# Fitting a Nanobody to Ribosomal Protein bL9

A protein surface that mixes aliphatic side chains with amides and charges poses a double problem: a binder must cover the nonpolar groups while replacing the hydrogen bonds that polar groups made with water. The site considered here, on large ribosomal subunit protein bL9, was such a surface. All structures and effects below were computed rather than measured.

Target sequence: MKVILTSDVKPLGNRGALVDVKDGYAHNYLLPQKLAVVATPGAMKQLEQQQNAKKRKQAEEVANAQDIATQLEQITIRVAAKAGGNGRLFGTVTNTQVADALQEQLNVTIDRHKIEMKDGIKALGTYPVEIRLGNNIVAKSAVQVVALK

Starting nanobody: EVQLLESGGGEVQPGGSLRLSCAASGFTISDYLMSWYRQAPGKQREWVSTIIRVGDTYYAESVKGRFTISRDNAKNTLYLQMSSLRAEDTAVYYCAKFNGTITLNSPPSRLGLYWGQGTLVTVKP

Co-folded model of the target and the binder:
Amino acid sequence: MKVILTSDVKPLGNRGALVDVKDGYAHNYLLPQKLAVVATPGAMKQLEQQQNAKKRKQAEEVANAQDIATQLEQITIRVAAKAGGNGRLFGTVTNTQVADALQEQLNVTIDRHKIEMKDGIKALGTYPVEIRLGNNIVAKSAVQVVALK
Amino acid sequence: EVQLLESGGGEVQPGGSLRLSCAASGFTISDYLMSWYRQAPGKQREWVSTIIRVGDTYYAESVKGRFTISRDNAKNTLYLQMSSLRAEDTAVYYCAKFNGTITLNSPPSRLGLYWGQGTLVTVKP
Repeated sequence: MKVILTSDVKPLGNRGALVDVKDGYAHNYLLPQKLAVVATPGAMKQLEQQQNAKKRKQAEEVANAQDIATQLEQITIRVAAKAGGNGRLFGTVTNTQVADALQEQLNVTIDRHKIEMKDGIKALGTYPVEIRLGNNIVAKSAVQVVALK
Repeated sequence: EVQLLESGGGEVQPGGSLRLSCAASGFTISDYLMSWYRQAPGKQREWVSTIIRVGDTYYAESVKGRFTISRDNAKNTLYLQMSSLRAEDTAVYYCAKFNGTITLNSPPSRLGLYWGQGTLVTVKP
């Protein structure tokens, strides 16, 4: 018989899984223990609708992340820093400075922990930066470090 | 309600010029990243130009030196000045607004990317 798990049941599956089990196992263990419910035609249809809605939401999130990545990849983010006459910085450029620049220049709020750069940016110039947008989507943008005047 | 209304499209001879406008309502245009996109028949929509909050401008290589993005904040209007037009510039042109907030597990929804209805630019052979 088919049942929908209401708890994680090894090795059958996780909560919400539709599984086919022997009737005795369902009647003597899964149903009495409230580890599953009978997969009625109504329950199966509802499960299918929930799975389809989840897939649509996931697809929308991926498409949105891709659109954002495309926009960020068109832009060079400028960060002003104090530098000596040879173009070396007195400190390093941090992901907090890049997050602040994104907010100031674009009105885009991004958690600084989503911003990845090579350590040791210590000179003026243009450097790659990666911005993690979720769903394995990464925007490959650039930071231009310019002299603070 | 956010609205974007493109205008200024039409037919033009090769080498000609057009100025596209995008009247915005429901938000202040200078506070956001604003872009022009275009879509030729049978092709995917492609990025043309972007102006960011602080006024810096960016262009696709195919239009660099020929197109100029600008905005009039008093009129809340985005512009695309197109010159030296070519047959390959024939497309529907779209104004786009980005309103992005990106957190750990909640990227901006597609509803945060707003598009106008488009305006057709035809460059005669």

Numbering runs sequentially along each chain, not by an antibody scheme, and residues belong to the binder unless marked as the target's. Initially, Ser35 and Tyr37 hydrogen-bonded to target Gln71. The second binding loop, CDR2, lay against target Ile75, Gln105 and Leu106, while CDR3 covered target Ile68, Val108, Ile110 and Leu133. Each mutant was compared with the baseline, the best design up to that point.

## Asp56→Asn/Ser109→Asp

Asp56 in CDR2 formed a salt bridge with target Arg78, and Ser109 in CDR3 grazed target Asn64. The mutant's predicted affinity was about that of the baseline, which was kept. Neither new residue held a steady contact, and Tyr58 lost its hydrogen bond to the backbone of target Thr76, suggesting that both bridge and bond were dispensable.

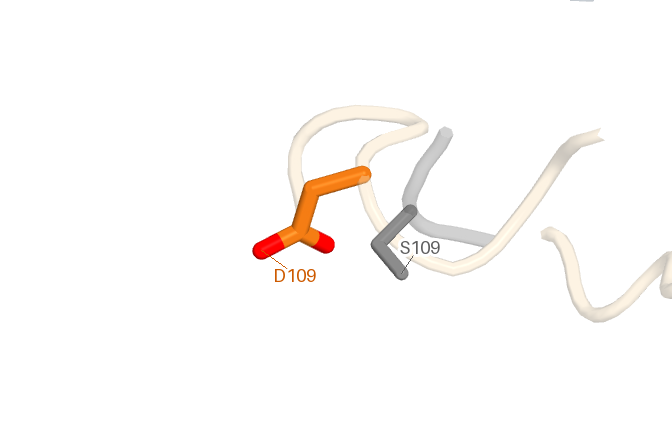
Ser109→Asp, with the old binder overlaid on the new pose; old side chains are gray, new ones orange and target residues blue, though none is near enough here. The close-ups each come from a single predicted structure, whose polar contacts are dashed; the text follows the consensus of the predictions, so the two can differ.

## Ser35→Glu/Leu104→Asp

Ser35 in CDR1 hydrogen-bonded to target Gln71, while Leu104 in CDR3 brushed target Asp111 and Lys114. Bearing both changes, the binder was predicted to bind far less strongly, and no reliable pose emerged. Carboxylates are costly to remove from water, which may have counted against either change.

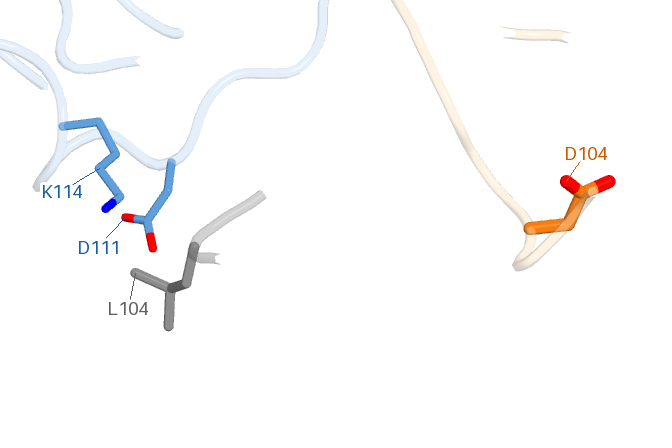
Leu104→Asp, overlaid on the baseline pose, beside target Asp111 and Lys114.

## Ile102→Leu/Leu113→Ile

In CDR3, Ile102 lay against target Ile68, Ile110 and Leu133 and paired backbones with target Thr109. Leu113 rested on target Asp67. This exchange of isomers merited attention because it improved predicted binding, and it became the baseline.

Leu102 traded target Ile68 for Lys114 and added a backbone hydrogen bond with target Asp111, while Ile113 kept the old contact. Elsewhere, Leu33 reached target Leu106 and Thr50 bonded to target Gln71, although Val54 lost a backbone bond. Moving the branch point at 102 away from the main chain may have eased backbone pairing.

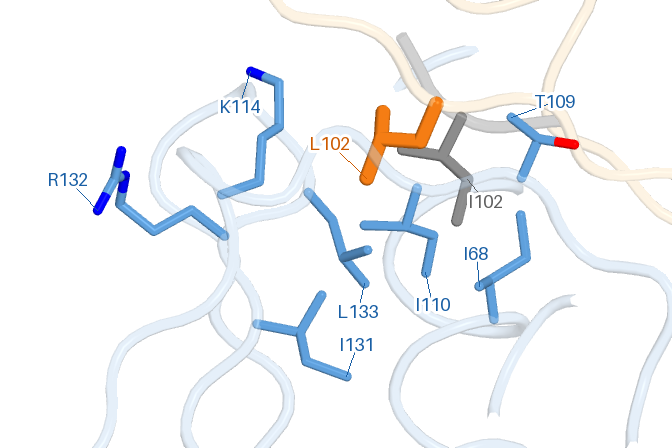
Ile102→Leu among target Ile68, Thr109, Ile110, Lys114 and Leu133.

## Ser35→Arg/Tyr58→Phe/Phe98→Trp

Ser35 bonded to target Gln71, Tyr58 in CDR2 met target Ile75 and Thr76, and Phe98 in CDR3 covered target Ile68 and Val108. The mutant's computed affinity was far below the baseline's. The pose moved, with Arg35 bonding to target Gln71 and Gln74, Phe58 lacking the hydroxyl's hydrogen bond, and Trp98 leaving target Val108 for Gln71. Two enlarged side chains probably crowded that glutamine.

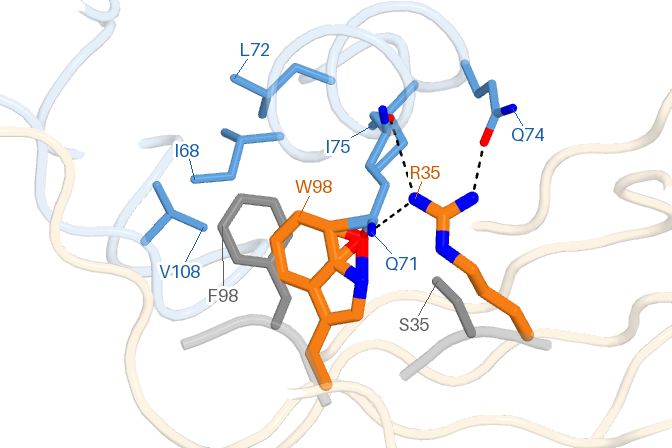
Phe98→Trp and Ser35→Arg with target Ile68, Gln71, Gln74 and Val108.

## Ile52→Phe/Phe98→Tyr

Ile52 in CDR2 touched target Leu106, and Phe98 lay on target Ile68 and Val108. With these changes, the binder was expected to bind much more weakly and could not be placed with confidence. Added bulk at either position, or a hydroxyl among nonpolar groups, might have been responsible.

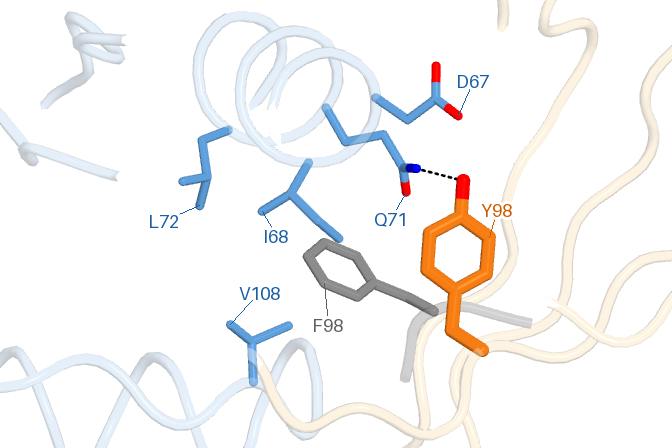
Phe98→Tyr with target Ile68, Gln71 and Val108.

## Arg53→Lys/Asp56→Trp/Tyr58→Met

In CDR2, Arg53 bonded to the backbones of target Glu104 and Gln105, Asp56 paired with target Arg78, and Tyr58 bonded to target Thr76. The combination was instructive because it impaired modelled binding.

Lys53 lost the bond to target Glu104, Trp56 leaned on target Arg78 and Gln105, and Met58 kept only target Ile75. The new packing apparently failed to repay the combined loss of polar contacts.

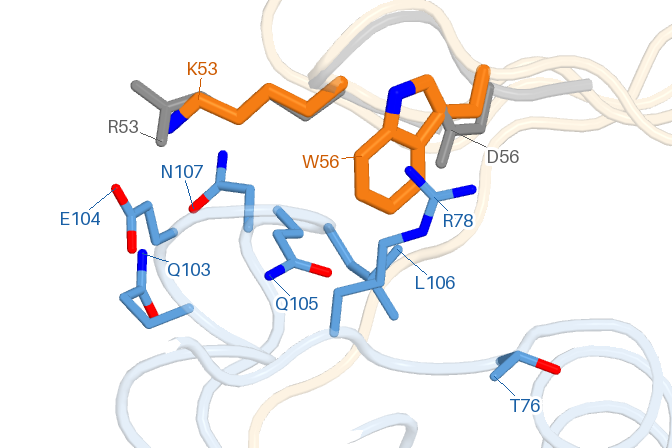
Arg53→Lys and Asp56→Trp with target Arg78, Glu104, Gln105 and Leu106.

## Ile52→Leu

Ile52 sat against target Leu106. Predicted affinity was essentially unchanged, and the baseline stood. Leu52 touched target Ile75 as well as Leu106, so this position seemed to accept either isomer without profiting from the extra contact.

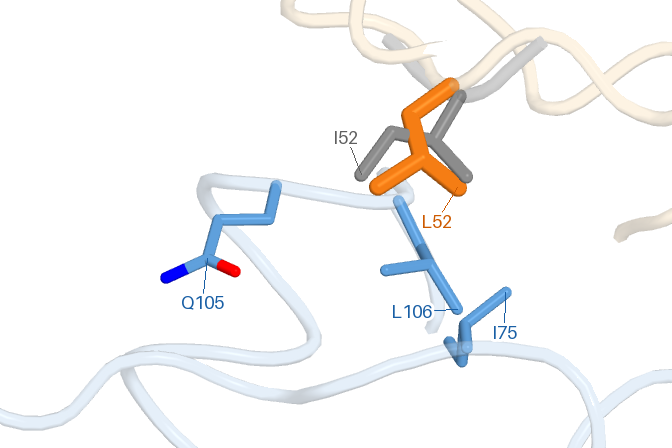
Ile52→Leu with target Ile75, Gln105 and Leu106.

## Thr103→Arg/Gly112→Leu

In CDR3, Thr103 skimmed target Asp111 and Lys114, and Gly112 skimmed target Asn64 and Ile68. Carrying both changes, the binder had about the same computed strength, and neither was retained. Arg103 only grazed target Thr109 and Asp111, and Leu112 remained equally peripheral, which probably explained the tolerance for size.

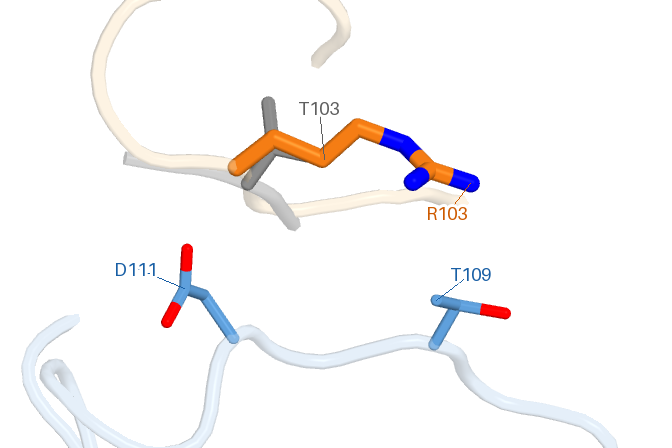
Thr103→Arg near target Thr109 and Asp111.

## Ile29→Val

Ile29 in CDR1 had no lasting contact with the target. The change was notable for leaving predicted binding about where it was, and the baseline stayed. Val29 likewise made no steady contact, so the missing carbon presumably mattered little.

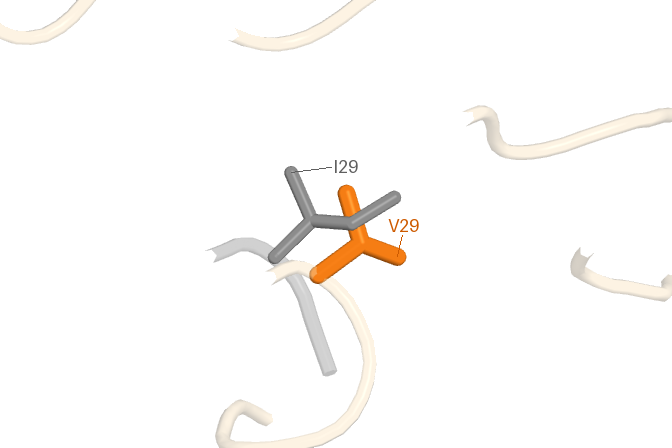
Ile29→Val, with no target residue near enough to draw.

## Arg53→Lys/Gly100→Arg/Leu102→Tyr

Arg53 bonded to target Glu104 and Gln105. In CDR3, Gly100 paired backbones with target Thr109, as Leu102 did with target Thr109 and Asp111. The mutant's modelled affinity was lower than the baseline's.

Arg100 kept its pairing and reached target Asn107, but Lys53 again lost target Glu104, and Tyr102 lost target Asp111 and Lys114. Either the missing guanidinium group or the rigid ring could have accounted for the decline.

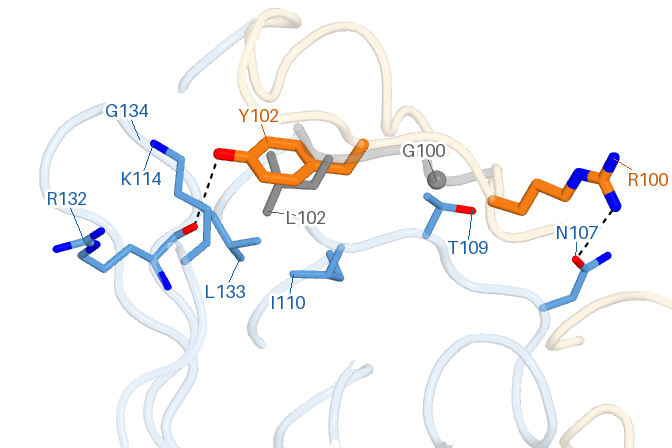
Leu102→Tyr and Gly100→Arg with target Asn107, Thr109, Ile110, Lys114 and Leu133.

## Tyr32→Ser/Arg53→Asp/Gly112→Val

Tyr32 in CDR1 rested on target Asn107, Arg53 engaged target Glu104 through Leu106, and Gly112 lay near target Asn64 and Ile68. So altered, the binder was predicted to bind far less strongly, with no dependable pose. An aspartate side chain cannot donate a hydrogen bond to a carbonyl and might have been repelled by target Glu104, though the other changes could also have contributed.

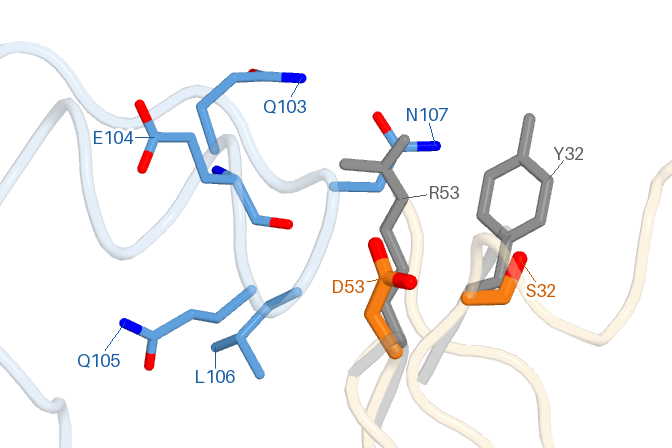
Arg53→Asp and Tyr32→Ser with target Gln103 through Asn107.

## Phe98→Leu/Leu104→Phe/Ile113→Leu

Phe98 covered target Ile68 and Val108, the backbone of Leu104 bonded to target Asp111 and Lys114, and Ile113 touched target Asp67. These changes deserved a look because they strengthened predicted binding, and all were carried forward.

Leu98 kept target Val108, Phe104 lay against target Asp111 and His113 while keeping the bond to the former, and the restored Leu113 stayed on target Asp67. Leu111 gained target Val108 and Ile110, plus a backbone bond to target Asn64. The smaller residue at 98 may have made room for Leu111, while the ring at 104 may have extended the interface.

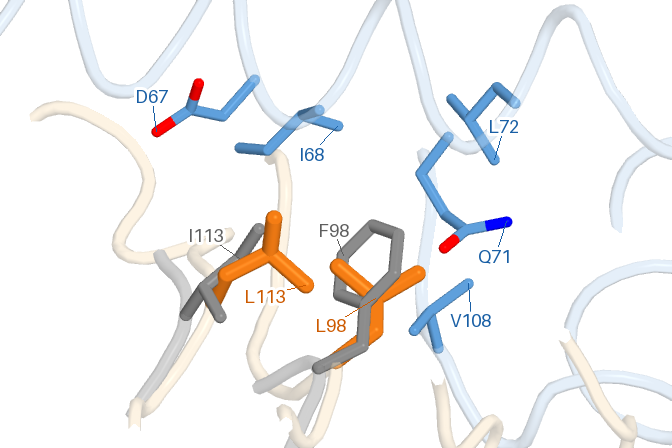
Phe98→Leu and Ile113→Leu with target Asp67, Ile68, Gln71 and Val108.

## Thr101→Ser/Leu102→Phe

Thr101 in CDR3 touched target Thr109, and Leu102 nestled among target Ile110, Lys114 and Leu133. Computed affinity fell below that of the new baseline. Ser101 scarcely reached its partner, and Phe102 packed only against target Leu133. Like tyrosine earlier, it lost the backbone bond to target Asp111, suggesting that rings fitted poorly here.

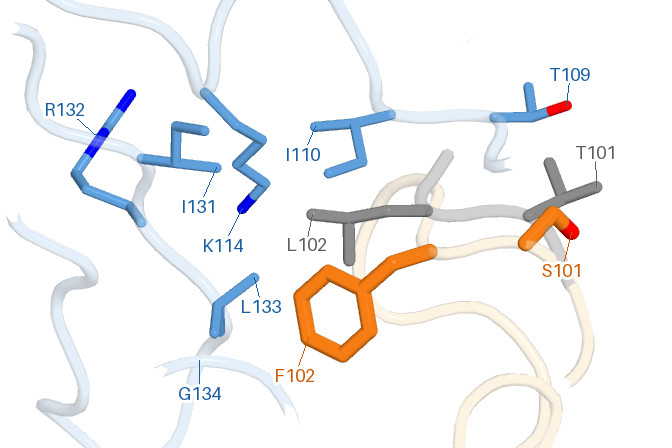
Leu102→Phe and Thr101→Ser with target Thr109, Ile110, Lys114 and Leu133.

## Ser35→Tyr/Tyr58→Leu/Leu113→Tyr

Ser35 bonded to target Gln71, Tyr58 met target Ile75 and Thr76, and Leu113 touched target Asp67. Bearing these changes, the binder was expected to bind far more weakly.

In a displaced pose, Tyr35 hardly met target Gln71, Leu58 lay on target Gln71, Gln74 and Ile75, and Tyr113 had no steady partner. Asp31 and Tyr32 both released target Asn107. Limited room at 35 was again a plausible cause.

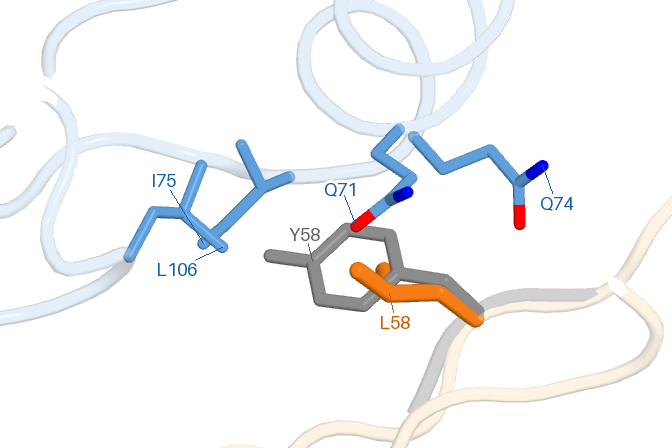
Tyr58→Leu, with the old binder overlaid on the new pose, beside target Gln71, Gln74, Ile75 and Leu106.

## Leu98→Gln/Leu111→Trp

Leu98 touched target Val108, while Leu111 in CDR3 covered target Ile68, Val108 and Ile110. The pair was informative because it weakened predicted binding. Gln98 only brushed target Leu106 and Val108, and Trp111 gave up the leucine's contacts for target Leu133. An amide and a broad indole probably matched this aliphatic patch less well than two leucines.

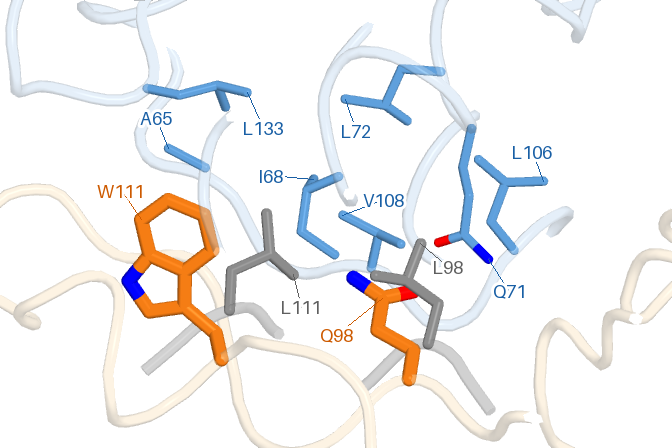
Leu111→Trp and Leu98→Gln with target Ile68, Leu106, Val108 and Leu133.

## Asn99→Ser

Asn99 in CDR3 made glancing contact with target Val108. The mutant's predicted affinity was higher than the baseline's, and the change was kept. Ser99 remained just as marginal, but framework Arg45 gained a salt bridge with target Asp67. The contacts at 99 did not explain the gain, which may have arisen indirectly through loop shape.

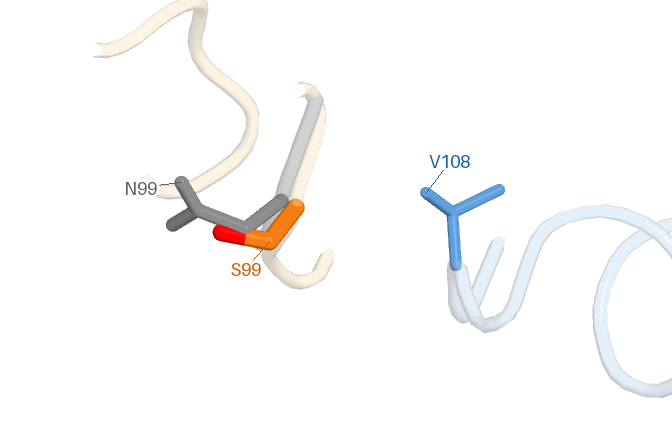
Asn99→Ser near target Val108.

## Phe98→Leu/Asn99→Ser/Ile102→Leu/Leu104→Phe

The best design carried these four changes, all in CDR3, and its predicted binding was far better than that of the starting nanobody.

Final sequence: EVQLLESGGGEVQPGGSLRLSCAASGFTISDYLMSWYRQAPGKQREWVSTIIRVGDTYYAESVKGRFTISRDNAKNTLYLQMSSLRAEDTAVYYCAKLSGTLTFNSPPSRLGLYWGQGTLVTVKP

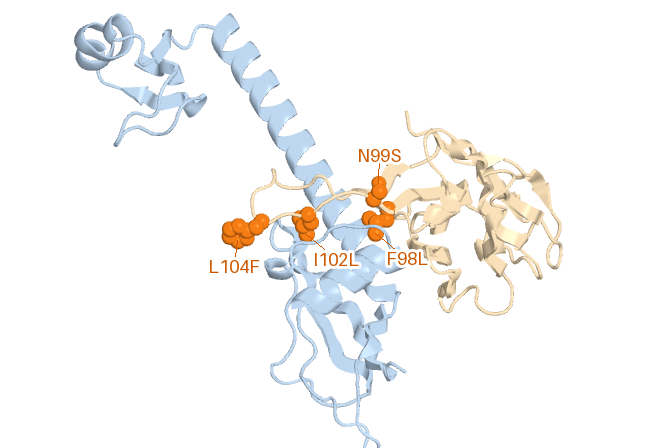
The final complex, with the target pale blue, the binder pale orange and side chains that differ from the start as orange spheres.

The predictions favored a CDR3 that paired its backbone with target Thr109 and Asp111 and laid leucines 98, 102 and 111 over the surrounding aliphatic patch. Phenylalanine suited 104, beside target His113, and serine suited 99. Only that serine's benefit was isolated; the other preferences were inferred from combined changes.

Elsewhere, the predictions favored a small hydroxyl side chain at 35, joining Tyr37 and Thr50 around target Gln71. Isoleucine or leucine at 52 covered target Leu106, arginine at 53 reached the backbone of target Glu104, and tyrosines 32 and 58 rested on target Asn107 and Ile75, respectively. Peripheral positions such as 29, 103 and 109 tolerated the changes tried without gain. The predictions argued against larger residues at 35, lysine or aspartate at 53, bulkier or polar residues at 98, and aromatic rings at 52, 102 or 111.